Scientist: How does a nanobody grip a site where exposed strand backbone and small nonpolar patches lie among charged side chains? The target is the EIIB type-1 domain of the Klebsiella pneumoniae PTS system N-acetylglucosamine-specific EIICBA component.

Target sequence: TQLATSYIAAVGGTDNLKAIDACITRLRLTVGDSAKVNDAACKRLGASGVVKLNKQTIQVIVGAKAESIGDEMKKVVTRGPVA

Starting nanobody, numbered sequentially: QVQLQESGGGLVQAGGSLRLSCAASGNISSIDTTGWYRQAPGKERELVASIYRYGNTYYADSVKGRFTISRDNAKNTVYLQMNSLKPEDTAVYYCAASSWYFVGYSVRDESYYKYWGQGTQVTVSS

Computed backbone of the complex, before any changes:
């Protein structure tokens, strides 16, 4: 849970986070603005890298725990009926 | 792997109704979101309605109040009930599914939908 909350902060907070998915080694995220994603913070949390595919699409390479980190991030970021 | 099969399309008079079905098979536990897209001749494909894992729904403004998306978990089937059909609803309708957990309704990019059906033609005559 703390790790998931830290990754959410590192990628610009819940306001910057629009969609979450995870592959075997990567978090795949849609954000409002990829410029708000702090690569150094992600690396301090254990990521080997951040790939910014465009202004709104990123991948955080977190290794084998990607799916569990993604699941915990989803638990922290609640899906509203309108949002 | 997930396979999607649409059914229920056809020809209908304006004001009529159709119900589209999207039956899912394979690794269906990976699906978070199922949606219906449509593409009319000469137009870009657009999201019509979607239903999320926990039951939340989205409708495009052009169909709100006329179309209803629903899911039968026992049959692994998502339905699109289309009422009060208009000629402008004429299109090929596609079922699509995604593993993405969308935070709100703001992400509608087709590239996030990994699984697609073959499409079913809906034609609404005047």
């Amino acid at each position: 849970t703390q790790l998931a909350t830290s990754y959410i902060a590192a990628v610009g907070g819940t306001d910057n986070l629009k969609a979450i998915d995870a592959c075997i080694t990567r978090l795949r995220l849609t954000v409002g603005d990829s410029a708000k994603v702090n690569d150094a913070a992600c690396k301090r949390l254990g990521a080997s890298g951040v790939v910014k595919l465009n202004k709104q699409t990123i991948q955080v390479i977190v290794g084998a725990k990607a799916e569990s980190i993604g699941d915990e991030m989803k638990k922290v970021v609640t899906r509203g009926p309108v949002a | 792997q997930v396979q999607l099969q649409e059914s229920g399309g056809g020809l209908v008079q304006a004001g009529g109704s159709l119900r589209l079905s999207c039956a899912a098979s394979g690794n269906i536990s990976s699906i978070d979101t199922t949606g219906w897209y449509r593409q009319a001749p000469g137009k870009e494909r657009e999201l019509v309605a979607s239903i999320y894992r926990y039951g939340n729904t989205y409708y495009a403004d052009s169909v709100k109040g006329r179309f209803t998306i629903s899911r039968d978990n026992a049959k692994n089937t998502v339905y699109l009930q289309m009422n009060s059909l208009k000629p402008e609803d004429t299109a090929v309708y596609y079922c699509a599914a995604s593993s993405w957990y969308f935070v709100g309704y703001s992400v509608r990019d087709e590239s996030y939908y990994k699984y697609w059906g073959q499409g079913t033609q809906v034609t609404v005559s005047s």

Colleague: Initially, CDR3 pairs its backbone with target K18 and I20, while CDR1 and CDR2 reach target R79. All structures and binding effects here are informed guesses from computation, not measurements.

Scientist: With N56G, V103I and S106T, is the binder predicted to become less sticky?

Colleague: No, stickier, so this variant becomes the incumbent. In CDR3, I103 keeps valine's contacts and adds target I20, while T106 hydrogen-bonds to the target's K18 backbone. In CDR2, G56 loses a marginal contact and Y54 gains target K74. No mutation can be credited alone.

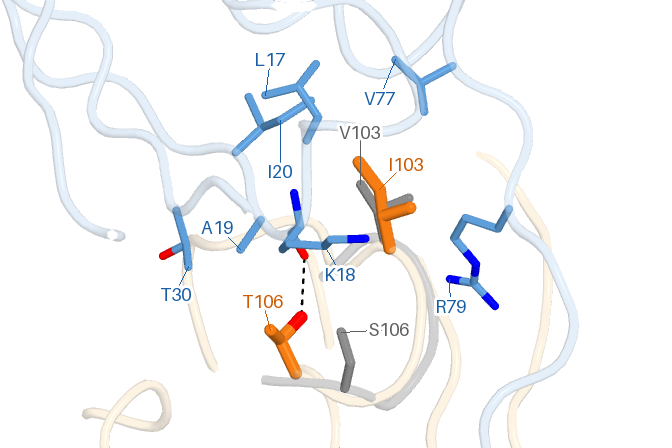
V103I and S106T near target K18 and I20, with old side chains gray, new ones orange and target residues blue. In every panel, a dashed line is a polar contact in that particular model; the description keeps to bonds found in a majority of the models.

Scientist: Compare I103T with the incumbent: which should bind more tightly?

Colleague: The incumbent, by far. Threonine adds hydrogen bonds to the target backbone but loses packing against L17 and I20. This spot apparently values nonpolar bulk over extra polar bonds.

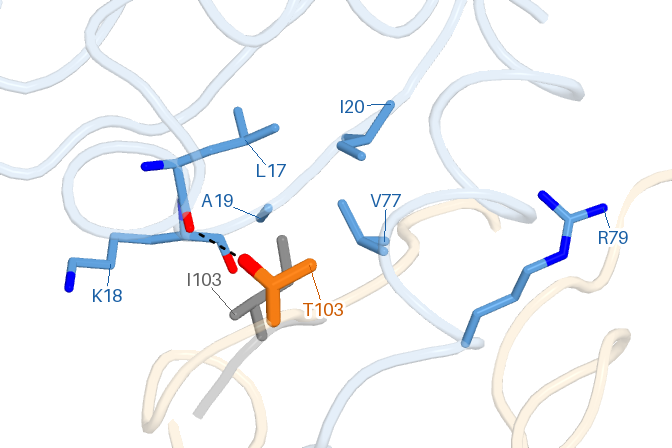
I103T beside target L17, K18, I20 and V77.

Scientist: Up, down or flat: predicted binding after Y52G and Y101F?

Colleague: Flat, so the incumbent stays. Binder position 52 has no stable contact either way. F101 keeps tyrosine's contacts with target I20 and K74 and adds V77, although binder T106 releases target K18.

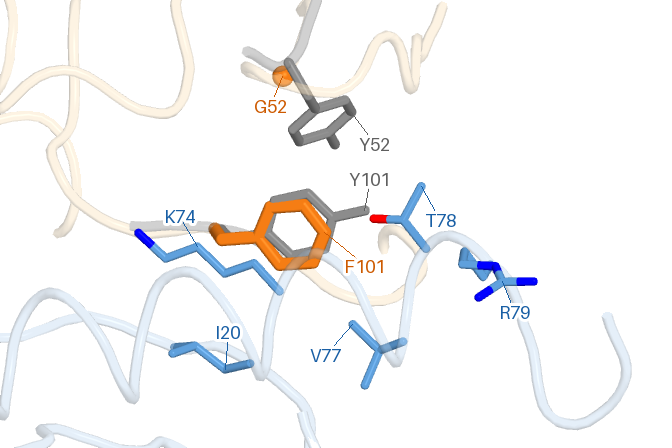
Y52G and Y101F with target I20, K74 and V77.

Scientist: Would you expect R108K and Y112F to help engagement?

Colleague: No, they should hinder it. CDR3 position 108 stays out of contact, F112 lacks the hydroxyl that bonded to target T30, and binder T106 packs less. Which change matters is unresolved.

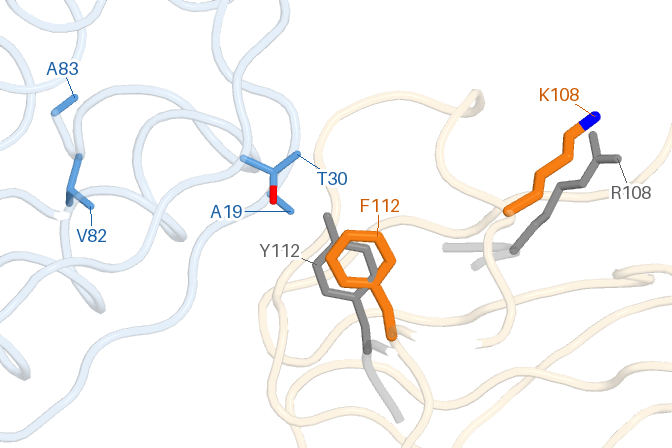
R108K and Y112F with target A19 and T30.

Scientist: Do G56Q and Y101E make the modelled binder less sticky?

Colleague: Yes, much less, and no reliable pose emerges. Glutamate replaces a ring that lay against target I20 and K74, perhaps putting charge where nonpolar surface is needed, though G56Q may contribute.

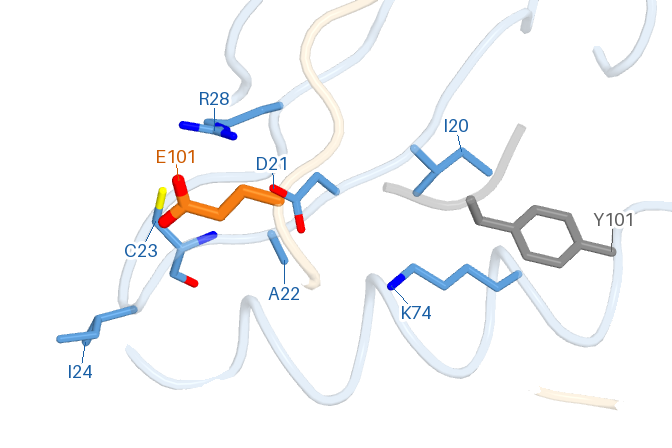
Y101E laid onto the earlier pose, near target I20, D21 and K74.

Scientist: Which is predicted to bind tighter, the incumbent or a variant with I103F, T106N and Y112F?

Colleague: The incumbent, by a wide margin. The variant cannot be placed confidently. Phenylalanine might crowd isoleucine's niche by target I20 and V77, but the side chains bonding to target K18 and T30 change too.

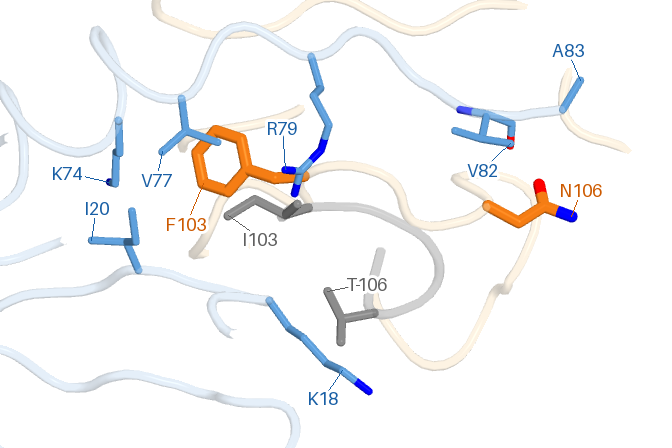
I103F and T106N near target K18, I20 and V77.

Scientist: Which way does computed binding move with I28V and Y52T?

Colleague: Up, giving a new incumbent. Neither position, in CDR1 and CDR2 respectively, holds the target steadily, so the effect looks indirect. Binder Y54 gains target T78 and binder V107 gains target K18, while hydrogen bonds from binder S99 and T106 disappear.

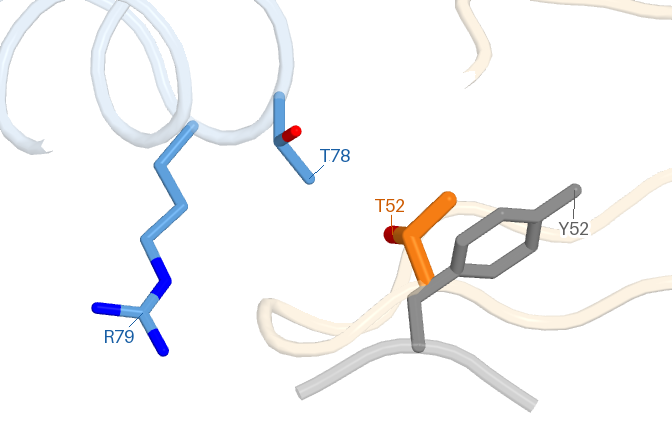
Y52T near target T78 and R79.

Scientist: Should Y54A and G56N help the binder engage?

Colleague: No, they should hinder it severely. Y54 hydrogen-bonds to target D71 and lies across K74, K75 and T78 on the helix, whereas alanine only grazes T78. Position 56 remains marginal, so the missing ring is the likelier cause.

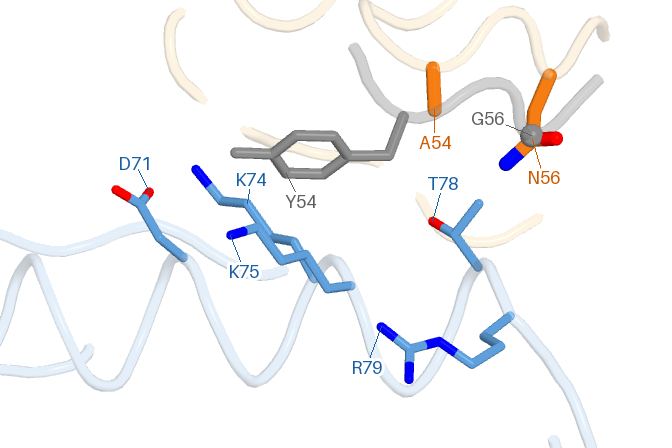
Y54A and G56N beside target D71, K74, K75 and T78.

Scientist: With W100N and V107W, does predicted stickiness fall?

Colleague: Yes, sharply, leaving no dependable pose. In CDR3, W100 covered target A19, I20, D21, R28 and L29, and V107 touched target K18. Either the polar asparagine or the bulky new tryptophan could be responsible.

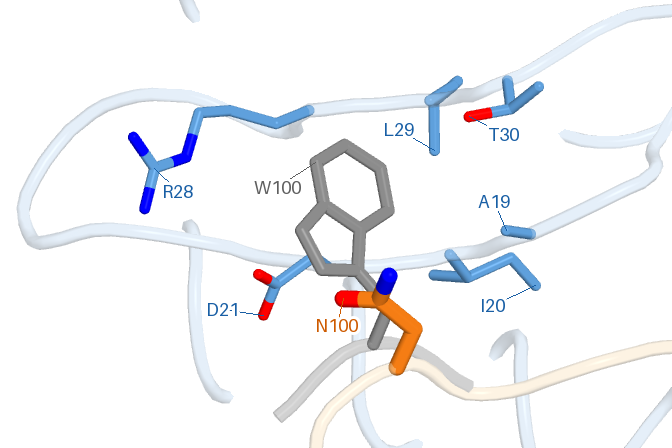
W100N near target A19, D21 and R28.

Scientist: Compare G55D plus S99D with the incumbent: which should hold tighter?

Colleague: Neither, so the incumbent remains. Before and after, binder position 55 only brushes target T78, and position 99 brushes target I20 and D21. Such peripheral placement may explain why the charges are tolerated.

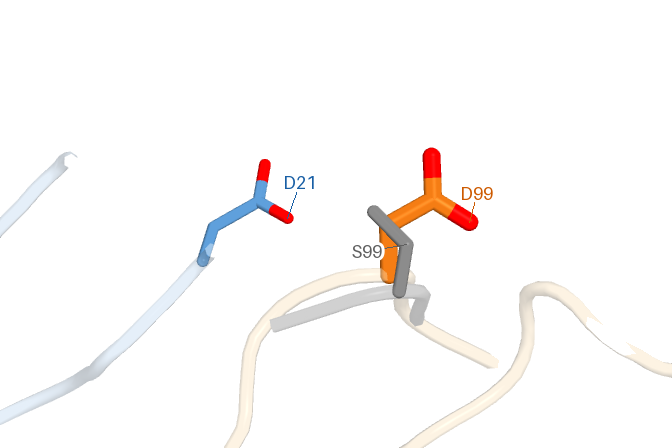
S99D beside target D21.

Scientist: Up, down or flat in the predictions: Y101F alone?

Colleague: Far down. In this incumbent, Y101's hydroxyl bonds to target T78. Phenylalanine keeps the I20 and K74 contacts but loses that bond, and binder Y54 slips off target D71. The earlier incumbent lacked the T78 bond, which may explain why this mutation was tolerated alongside Y52G.

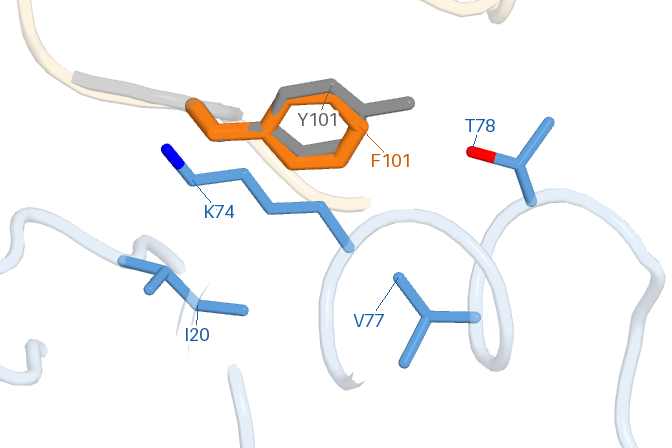
Y101F with target I20, K74 and T78.

Scientist: Would you expect D32S, Y54W and Y112V to help?

Colleague: No, engagement should weaken. In CDR1, D32's salt bridge to target K74 becomes a hydrogen bond. W54 still lies on the helix but loses target D71, and V112 leaves target T30. These losses cannot be ranked.

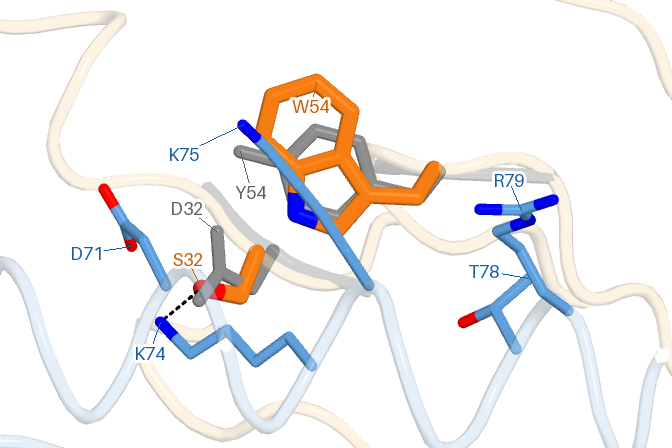
D32S and Y54W near target D71, K74 and T78.

Scientist: Is a variant with D32I, S99T and I103L predicted to be less sticky?

Colleague: Yes, far less. L103 keeps isoleucine's contacts and T99 bonds to target D21, but I32 cannot pair with target K74's charge, and binder Y54 loses packing on target D71 and T78. A loosened hold on the helix is a plausible cause.

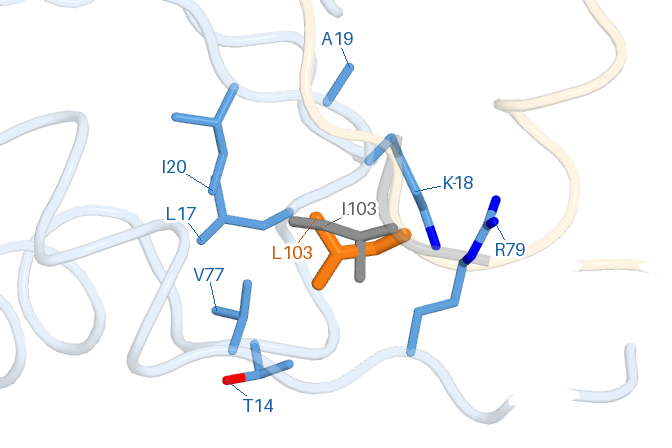
I103L among target L17, K18, I20 and V77.

Scientist: Between the incumbent and W100V plus Y112Q, which is modelled to bind tighter?

Colleague: They look equivalent, and the incumbent stays. V100 retains only target D21 from tryptophan's broad footprint, and Q112 loses target T30. The contacts don't explain this tolerance, but neither aromatic residue appears indispensable.

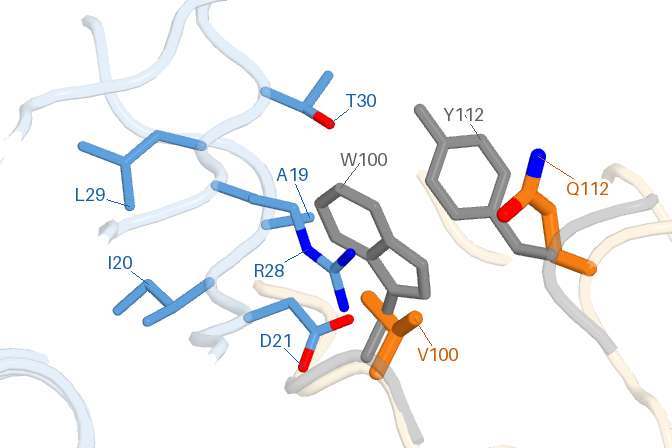
W100V and Y112Q near target D21, R28 and T30.

Scientist: Where does predicted binding go with F102W and V107E?

Colleague: Steeply down. In CDR3, W102 rests on target A19 as phenylalanine did, but E107 loses valine's contact with target K18 despite their opposite charges. Binder Y54 and Y112 lose their bonds to target D71 and T30, suggesting a wider shift.

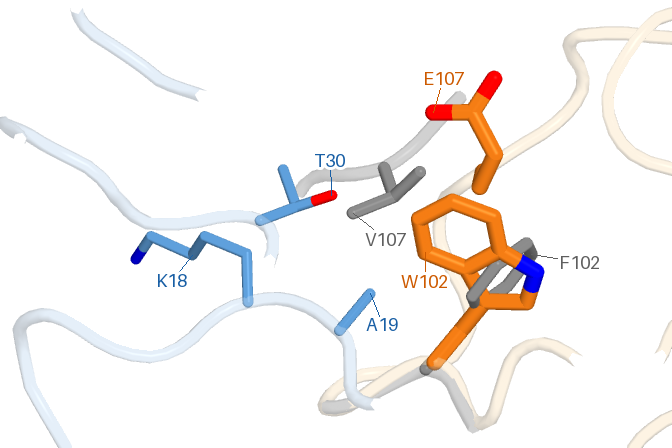
F102W and V107E near target K18 and A19.

Scientist: Would you expect F102L to aid engagement?

Colleague: Yes, it should, and it becomes the incumbent. Leucine only skims the target, but binder Y105 now meets target K18, and binder T106 regains its K18 backbone bond and touches A19. Binder I103 releases target L17, and V107 releases K18. The smaller side chain may let the loop settle more favorably.

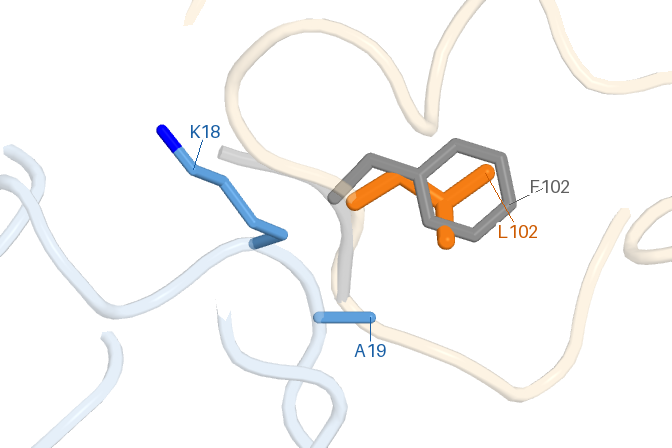
F102L beside target K18 and A19.

Scientist: With S99H, Y101D and I103Q, does the binder look less sticky?

Colleague: Yes, much less in the predictions, with no trustworthy pose. Position 99 was peripheral, but Y101 and I103 both covered target I20. Charged and polar replacements probably suit that surface poorly, though their effects are inseparable.

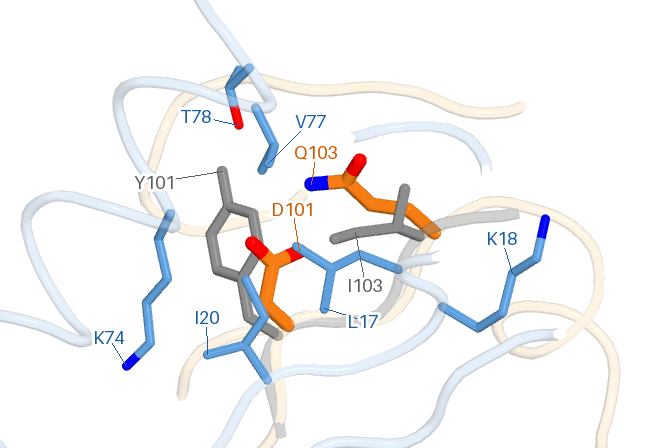
Y101D and I103Q laid onto the earlier pose, near target I20, K74 and V77.

Scientist: Which design comes out best overall?

Colleague: The one carrying I28V, Y52T, N56G, F102L, V103I and S106T. It has a confidently modelled interface and is predicted to bind far better than the start.

Final sequence: QVQLQESGGGLVQAGGSLRLSCAASGNVSSIDTTGWYRQAPGKERELVASITRYGGTYYADSVKGRFTISRDNAKNTVYLQMNSLKPEDTAVYYCAASSWYLIGYTVRDESYYKYWGQGTQVTVSS

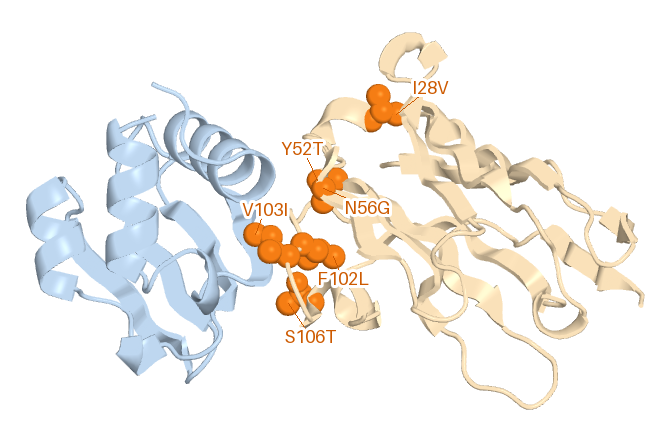
The final complex, with the target pale blue, the binder pale orange and side chains that differ from the start as orange spheres.

Scientist: What does this target want from a binder?

Colleague: The predictions favor CDR3 backbone pairing with target K18 and I20 through binder positions 103 and 101. They favor isoleucine at 103 against target I20 and V77, and tyrosine at 101 with its hydroxyl reaching target T78. Leucine is preferred over phenylalanine at 102, and T106 supplies another bond to the strand.

On the helix, they favor binder Y54 bonding to target D71 and an acidic residue at 32 facing target K74, though neither mutation site is isolated. Binder W100 and Y112 make contacts but seem more negotiable. Avoid polar replacements at 103, losing the hydroxyl or ring at 101, and shrinking 54, and be wary of added bulk at 102 or 107.